# Shaping a minibinder against a Bacillota ABC transporter related protein

The surface covered by this binder, on an ABC transporter related protein from Bacillota, is a patchwork of helices, strands and loops. Aromatic and aliphatic side chains share it with glycine-rich stretches and a few charged groups.

Target sequence: MPAAIAIRGLTKYYGRARGVEDLDLEVEEGEIFGFIGPNGAGKTTTIRTLLGLVRPTSGSVQVFGRPVPPGGGPRLAEVGYLPSEVAYYPDMTGQELLAYAAGFYPRVDRRWVARLVERLQLDPSRPVRTYSLGNRKKLGIVQALLHQPRLLILDEPSSGLDPLIRAELFEILREVNAAGTTIFFSTHVLEEVDRLCHRVAMIRDGRLLQVAPVDDLPGRHMKIVTLRLAGGAPLPGDLLVRWGDPRPEPVPGKPGTYRLLVRAPVQELVAALAPLALEDLTIAEPGLEDVFLTMYRVGDGAPDSGSGTQGGGDDAAGPGDGPQGSGPGTPGGGAGGRGGPAGTASGGRVIRTGRPDGGAGR

The binder began as a 78-residue minibinder with four helices and a tail loop.

Starting sequence: MLEKLKDLLKEFFEKNEEKLEDPEFRREFAKEFMKLKEEFLKKLEKSENPEELRKLLYEIAADFYIAIVAFQPVPPSR

A model of the two together, with the target as the first chain:
């Protein structure tokens, strides 16, 4: 079976500004695959390349074993897409917009659409200009799913949704995935990846840092511990040795308060803290930036070029004389990929420890 | 017929790349595309292989719609 998505050496520069660099990635058919990174990491550039709307500087992309040429291809009838910003025709009602969208597909099951509208609590009778940000997102979700695509590409799909609707979205996504839909899920929120995805790619500064099963993510085994010791006592040195990176540091403006990144089971943490005279304790889940800090530590600690790993430099920002440097900066055509046999899948995981760089070429 | 629609899509991307972020421009071009699509659907009803030709028409239509959605304006942070 060919991969649903295969990305080979994908590099995109917008003049001197980096979008993505040397990205290798495969998504198997039937997966829920997470693509996590901060804003500006290269997520939108990657998605637009998969849709045939951006011409790579080098490398190639395939969808269902077929190359994706610039300007789209006949395979997009099997694709549903939700962009990060949902700005439709403001004078149409939601119903009119869904009917408009349905006109681009040969078959749309009206009962399926009605079920989506009901489950997401969308009122389709109102003009889109009256919709909240969350309601525009719901409309975008429905339009991406109305033709029951084989591949669903979602850019930040839960942003702007209240918790109950977000939970309902995740149930819908699980149901369509169980029916065979492949989902490519872009986010910057670790909790969403943990709740929904099978595998995840972590991207920062235009570079792939890791591809792994969700269960293997570094953040799943870490806690952020904030504590305050009675009398401003110093943190015992044995805790510094045991708790590693990042080093515990006093919290500014709160004397005697320390913040630790702990990679131990909770029971082991509780046992280590029990003899301390604690005045306060908080144990929280790490954020995305905390997890990226642990990934940097493999290459971090090289203050001079003479002894340490080299982090990649930041590429110049701003547009330049790129192949598609005029207008919106979405290049088309010419990035004929590697002409390989369709259906050959290989693990597309690239681990780039000690080389964090971001793209600004979004 | 279908080549006209393919040519329209290709010219849309090549000639109007910078205009694709203008929602007014996208709306007007989409009206013309939908009008041409409806005319071809009427002609297909009289053809000898309407289901295959209809399938090809909708492959082109879906590519066009995905381009419209992908180039939704990014709201400025202004």
């Amino acid at each position: 079976m060919p991969a649903a998505i295969a990305i080979r050496g994908l590099t995109k520069y917008y003049g001197r500004a980096r979008g993505v660099e040397d990205l290798d990635l495969e998504v198997e058919e039937g997966e829920i695959f997470g693509f996590i990174g901060p804003n500006g990491a290269g997520k939108t550039t990657t998605i637009r390349t998969l849709l045939g709307l951006v011409r790579p500087t080098s490398g190639s992309v395939q969808v269902f074993g077929r190359p994706v040429p610039p300007g789209g291809g006949p395979r997009l009838a099997e694709v549903g897409y939700l962009p990060s910003e949902v700005a439709y025709y403001p004078d149409m009602t939601g119903q009119e917009l869904l009917a408009y969208a349905a006109g681009f597909y040969p078959r749309v099951d009206r009962r399926w659409v009605a079920r989506l509208v009901e489950r997401l609590q969308l009122d389709p009778s109102r003009p889109v200009r009256t919709y909240s940000l969350g309601n525009r997102k719901k409309l975008g979700i429905v339009q991406a799913l109305l033709h029951q695509p084989r591949l669903l590409i979602l850019d930040e799909p839960s942003s702007g949704l209240d918790p109950l609707i977000r939970a309902e979205l995740f149930e819908i996504l699980r149901e369509v995935n169980a029916a065979g839909t492949t989902i490519f899920f872009s986010t910057h929120v670790l909790e969403e990846v943990d709740r929904l995805c099978h595998r995840v790619a972590m991207i920062r500064d235009g570079r792939l840092l890791q591809v792994a099963p969700v269960d293997d993510l570094p953040g799943r085994h870490m806690k952020i511990v904030t504590l305050r010791l009675a009398g401003g006592a110093p943190l015992p040195g044995d805790l510094l040795v045991r708790w590693g990176d990042p080093r515990p540091e006093p919290v500014p403006g709160k004397p005697g308060t320390y913040r630790l990144l702990v990679r131990a089971p909770v029971q082991e943490l509780v046992a280590a803290l029990a003899p301390l005279a604690l005045e306060d304790l908080t144990i929280a889940e790490p954020g995305l930036e905390d997890v990226f800090l642990t990934m940097y530590r493999v290459g971090d600690g090289a203050p001079d070029s003479g002894s340490g790993t080299q982090g990649g430099g930041d590429d110049a920002a701003g547009p330049g004389d790129g192949p598609q440097g005029s207008g919106p900066g979405t290049p088309g055509g010419g990035a004929g990929g590697r002409g390989g046999p369709a259906g050959t899948a290989s693990g597309g995981r690239v681990i780039r420890t000690g080389r964090p760089d971001g793209g600004a070429g979004r | 017929m279908l080549e006209k629609l393919k040519d329209l899509l290709k010219e849309f991307f090549e000639k109007n790349e910078e205009k694709l972020e203008d929602p007014e421009f996208r709306r007007e071009f989409a009206k013309e595309f939908m009008k041409l699509k409806e005319e071809f659907l009427k002609k297909l009803e009289k053809s000898e292989n309407p289901e295959e030709l209809r399938k090809l028409l909708y492959e082109i239509a879906a590519d066009f719609y995905i381009a419209i959605v992908a180039f939704q304006p990014v709201p400025p942070s202004r």

Each design was made from the current lead and compared with it. All structures and effects on binding described here were computed, not measured.

## Helix 4 and its flanks

The first design, E14→S + A61→Q + Q72→G, was predicted to strengthen binding. On helix 4, A61 had rested against the target's F104. Glutamine kept that contact and added hydrogen bonds to the backbone of target G103 and F104, a natural job for an amide side chain. On helix 1, S14 grazed target R55, while the glycine at 72 gave up a contact with target Y88.

The binder also shifted, and helix 3 lost packing against target Y89 and F104. The new hydrogen bonds may explain the gain, though no mutation was isolated. All three were carried forward in the new lead.

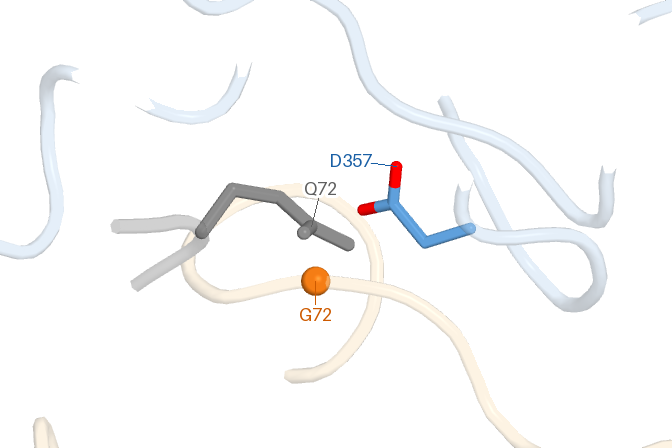
Q72→G near target D357, with the old binder laid onto the new pose; in close-ups, the old side chain is gray, the new one orange and target residues blue. In every panel, a dashed line is a polar contact in that particular model; the text follows the consensus of the predictions, so the two can differ.

A67→L + P73→I + P75→N was expected to hurt. The larger L67 made firmer contact with target L53. In the tail, I73 lost proline's packing against target Y88 and Y89, and N75 met target M92. As the binder moved, its D63 exchanged a backbone hydrogen bond with target L76 for one with G73. These mixed changes pointed to no single cause, and the lead stayed.

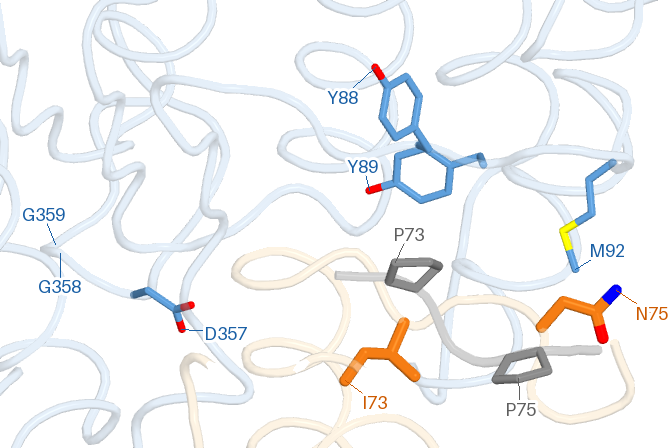
P73→I and P75→N, with target residues including Y88, Y89 and M92.

Y65→K was predicted to weaken binding sharply. From the middle of helix 4, tyrosine had lain against target A101, F104 and Y105 and hydrogen-bonded to Q143. Lysine still reached both rings and formed hydrogen bonds to target Y105 and Q143, but lost A101. The site probably suits a broad aromatic face better than a flexible chain whose charge is costly to bury. Tyrosine was retained.

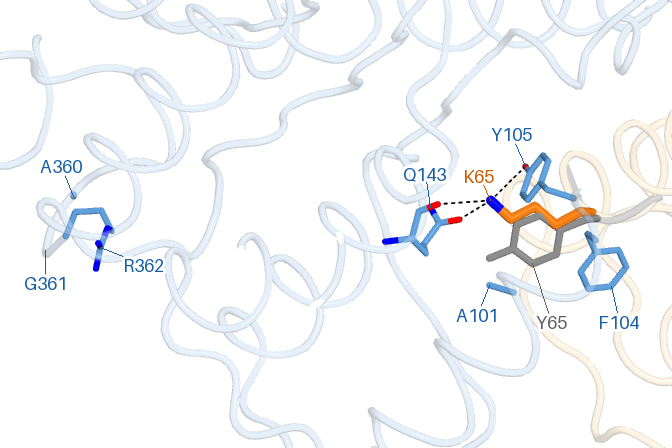
Y65→K among target A101, F104, Y105 and Q143.

L20→V + E21→L + Q61→H + F71→I gave a far poorer predicted binder and was dropped. In the current lead, helix 2's L20 brushed target L53 and E21 formed a salt bridge with target R48. Binder F71 lay against both of those residues, and Q61 supplied its backbone hydrogen bonds. Leucine cannot form a salt bridge, and histidine has a different hydrogen-bonding geometry from glutamine. Either could have mattered, but the variant could not be placed reliably on the target.

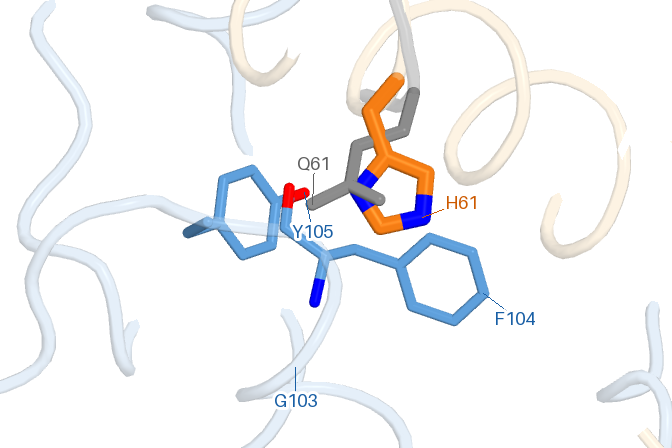
Q61→H beside target G103, F104 and Y105.

## The target's glycine-rich loop and aromatic patch

F13→A + D63→L + F64→N + P73→M was predicted to be strongly deleterious. In the lead, helix 1's F13 covered target G52, L53 and P74, and binder D63 hydrogen-bonded to the backbone of target R75 and L76. Binder F64 met target F104, while P73 met target Y88 and Y89. Two rings and a hydrogen-bond acceptor disappeared at once, and with no trustworthy model of the complex, their effects could not be separated. The lead was unchanged.

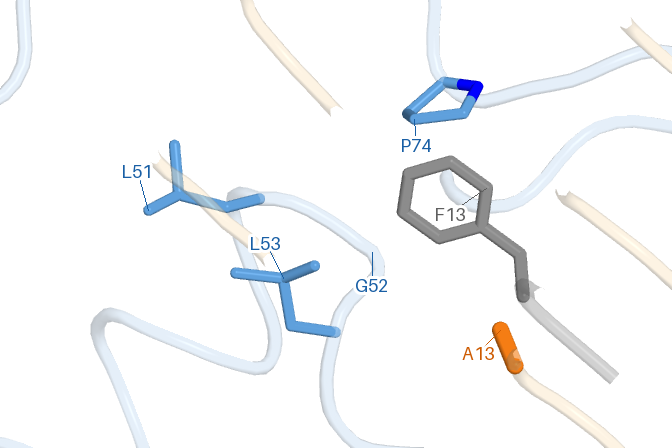
F13→A with target L51, G52, L53 and P74, the variant laid onto the earlier design's pose.

K37→E + Q61→L + D63→M + F64→M was predicted to impair binding. L61 still touched target F104, but its side chain could not make glutamine's hydrogen bonds. M63 likewise traded backbone hydrogen bonds for packing against target L53, G71, G72 and L76. M64 only skimmed target F104, and position 37 on helix 3 lost its faint contacts. The added nonpolar contact apparently did not cover these losses, and the design was set aside.

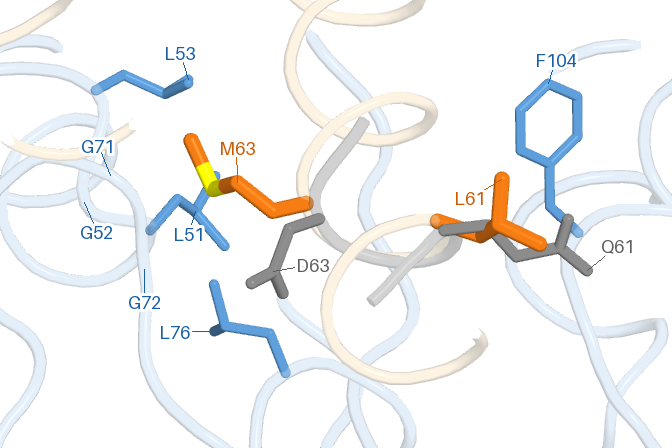
D63→M and Q61→L, with target residues including L53, G71, G72, L76 and F104.

Y58→F was predicted to be neutral. Either ring at this helix 4 position sat against target F104, Y105 and P106, suggesting that the hydroxyl added little. A shift brought binder E59 into a salt bridge with target R75, without a clear overall benefit, so the current lead stood.

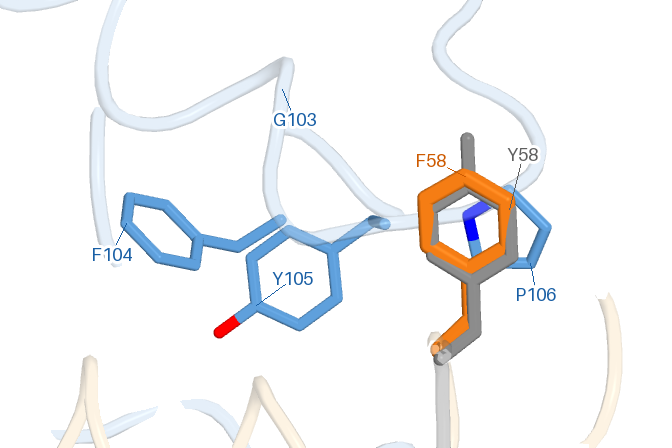
Y58→F against target G103, F104, Y105 and P106.

## Helix 4 and the turn into the tail

V74→F was expected to neither help nor hurt. Both residues hydrogen-bonded to target Y89 through the binder's backbone, an interaction that needs no particular side chain. The lead again stayed as it was.

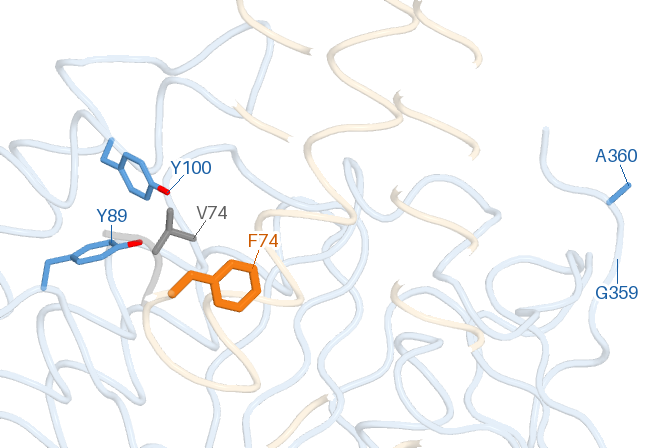
V74→F near target Y89 and Y100.

M34→L + Y58→F + I68→V + V74→F was predicted to improve binding. Position 34 had no lasting target contact before or after, and F58 kept tyrosine's partners. V68 came into light contact with target Y89 and Y100, while F74 now only grazed Y89. The binder shifted, letting its Y65 pack against target Q143.

These modest changes did not clearly explain the gain. Two of the mutations had been neutral alone, so the other two, or the combination, may have been responsible. All four entered the lead.

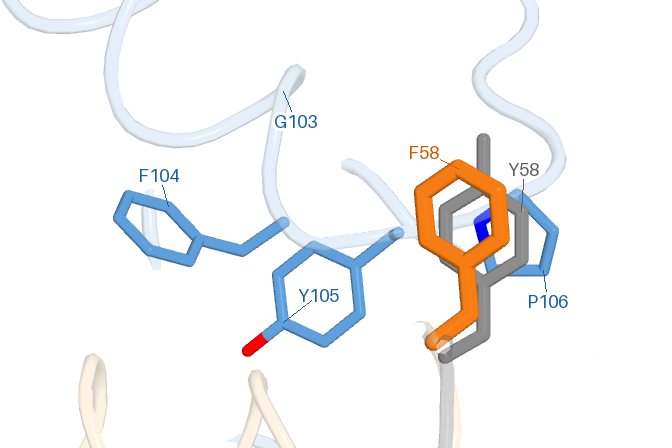
Y58→F in the combined design, with target G103, F104, Y105 and P106.

E59→W + I66→R + V69→I was predicted to weaken binding greatly, and was not kept. In the lead, E59 only brushed the target, but I66 nestled against target L51, L76 and Y81, and V69 against Y81 and P83. A charged arginine in that hydrophobic patch is a plausible culprit, although added bulk at 59 or 69 could also have contributed. No dependable bound structure emerged.

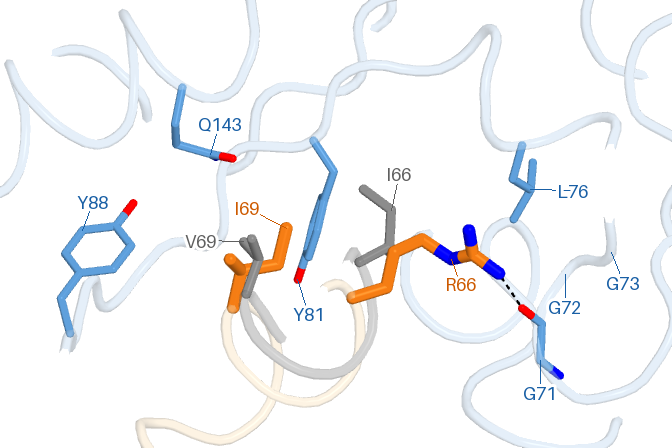
I66→R and V69→I, with target residues including L76, Y81, Y88 and Q143.

F64→I + A70→L + P75→L was expected to hurt badly. The lead's F64 lay against target F104, A70 lightly touched target L53 and Y81, and P75 had no consistent partner. Losing the ring or crowding the end of helix 4 might explain the result, but the variant's placement was too uncertain to tell. It was discarded.

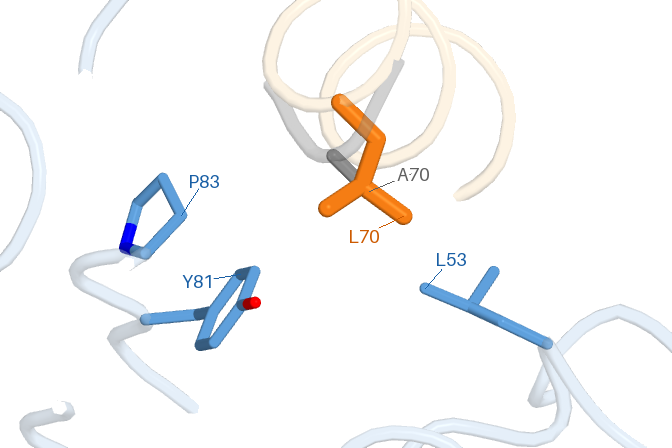
A70→L beside target L53, Y81 and P83.

## The N-terminal helices and the tail

E17→M was predicted to be deleterious. On helix 2, glutamate had touched target Y14 and formed a salt bridge with target R48. Methionine instead lay against target L53, V54, R55 and P70, while binder I66 lost its contact with target Y81. The charge pairing seems to have been worth more than the new packing, and E17 stayed.

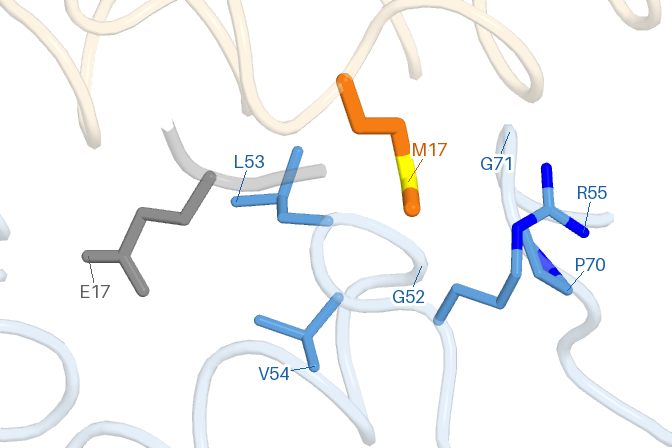
E17→M with target L53, V54, R55 and P70, the old binder laid onto the new pose.

F13→W made a poorer predicted binder. Phenylalanine had contacted target G52, L53, G71 and P74. Tryptophan kept L53 and P74 and hydrogen-bonded to the G52 backbone, but lost G71. The larger ring may fit less well between these loops, and it was not adopted.

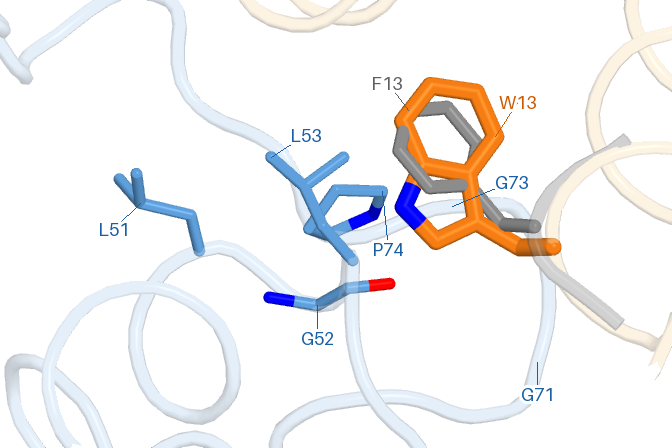
F13→W among target residues including G52, L53, G71 and P74.

P73→M was predicted to be beneficial. Proline had rested on target A87, Y88 and Y89, whereas methionine found no stable partner. However, the binder shifted: its F74 gained packing against target Y88 and L97, and its V69 reached target Q143. Methionine may have let the tail settle with F74 against the target. This design became the current lead, although the same mutation had earlier been part of a much poorer combination.

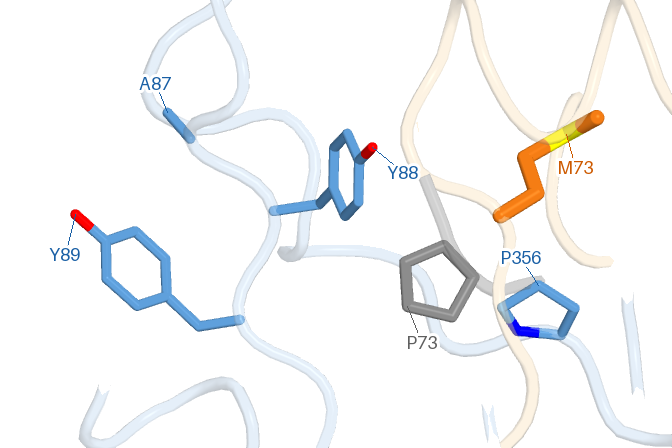
P73→M near target A87, Y88 and Y89.

F13→L was predicted to impair binding. Leucine held on to target L53 and G71 but did not reach P70, which phenylalanine contacted in the current lead. Together with the tryptophan result, this suggested a preference for the size and shape of a phenyl ring, and F13 remained.

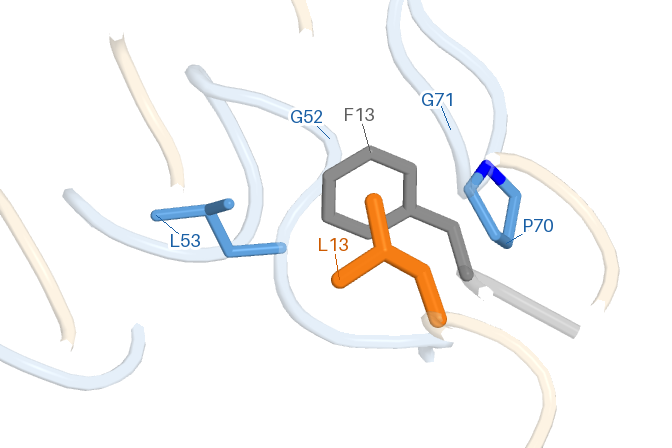
F13→L with target G52, L53, P70 and G71.

## The whole interface

The best design carried E14→S + M34→L + Y58→F + A61→Q + I68→V + Q72→G + P73→M + V74→F. It was a far better predicted binder than the start, with a confidently modelled interface.

Final sequence: MLEKLKDLLKEFFSKNEEKLEDPEFRREFAKEFLKLKEEFLKKLEKSENPEELRKLLFEIQADFYIAVVAFGMFPPSR

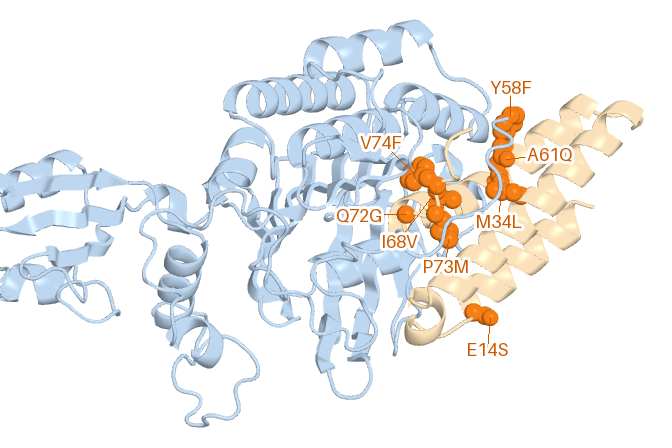
The final complex, with the target pale blue, the binder pale orange and side chains that differ from the start as orange spheres.

The predictions favor an interface carried by helix 4. Aromatic residues at binder positions 58, 64 and 65 gather around target F104, with phenylalanine or tyrosine serving at 58 and the clearest evidence supporting Y65. Aliphatic I66 and V69 cover the hydrophobic patch around target Y81. Binder Q61 and D63 supply hydrogen bonds to the target's backbone. Positions 61, 63, 64, 66 and 69 were changed only in combinations, so those preferences are less certain.

At the edges, the models favor phenylalanine at binder position 13, glutamate at 17 within reach of target K12 or R48, and a tail that lays F74 against target Y88, P90, L97 and Y100. They argue against lysine at 65 and a larger or smaller hydrophobic residue at 13. More tentatively, they discourage charge at 66, bulk at 70, and trading well-placed polar contacts for extra hydrophobic packing.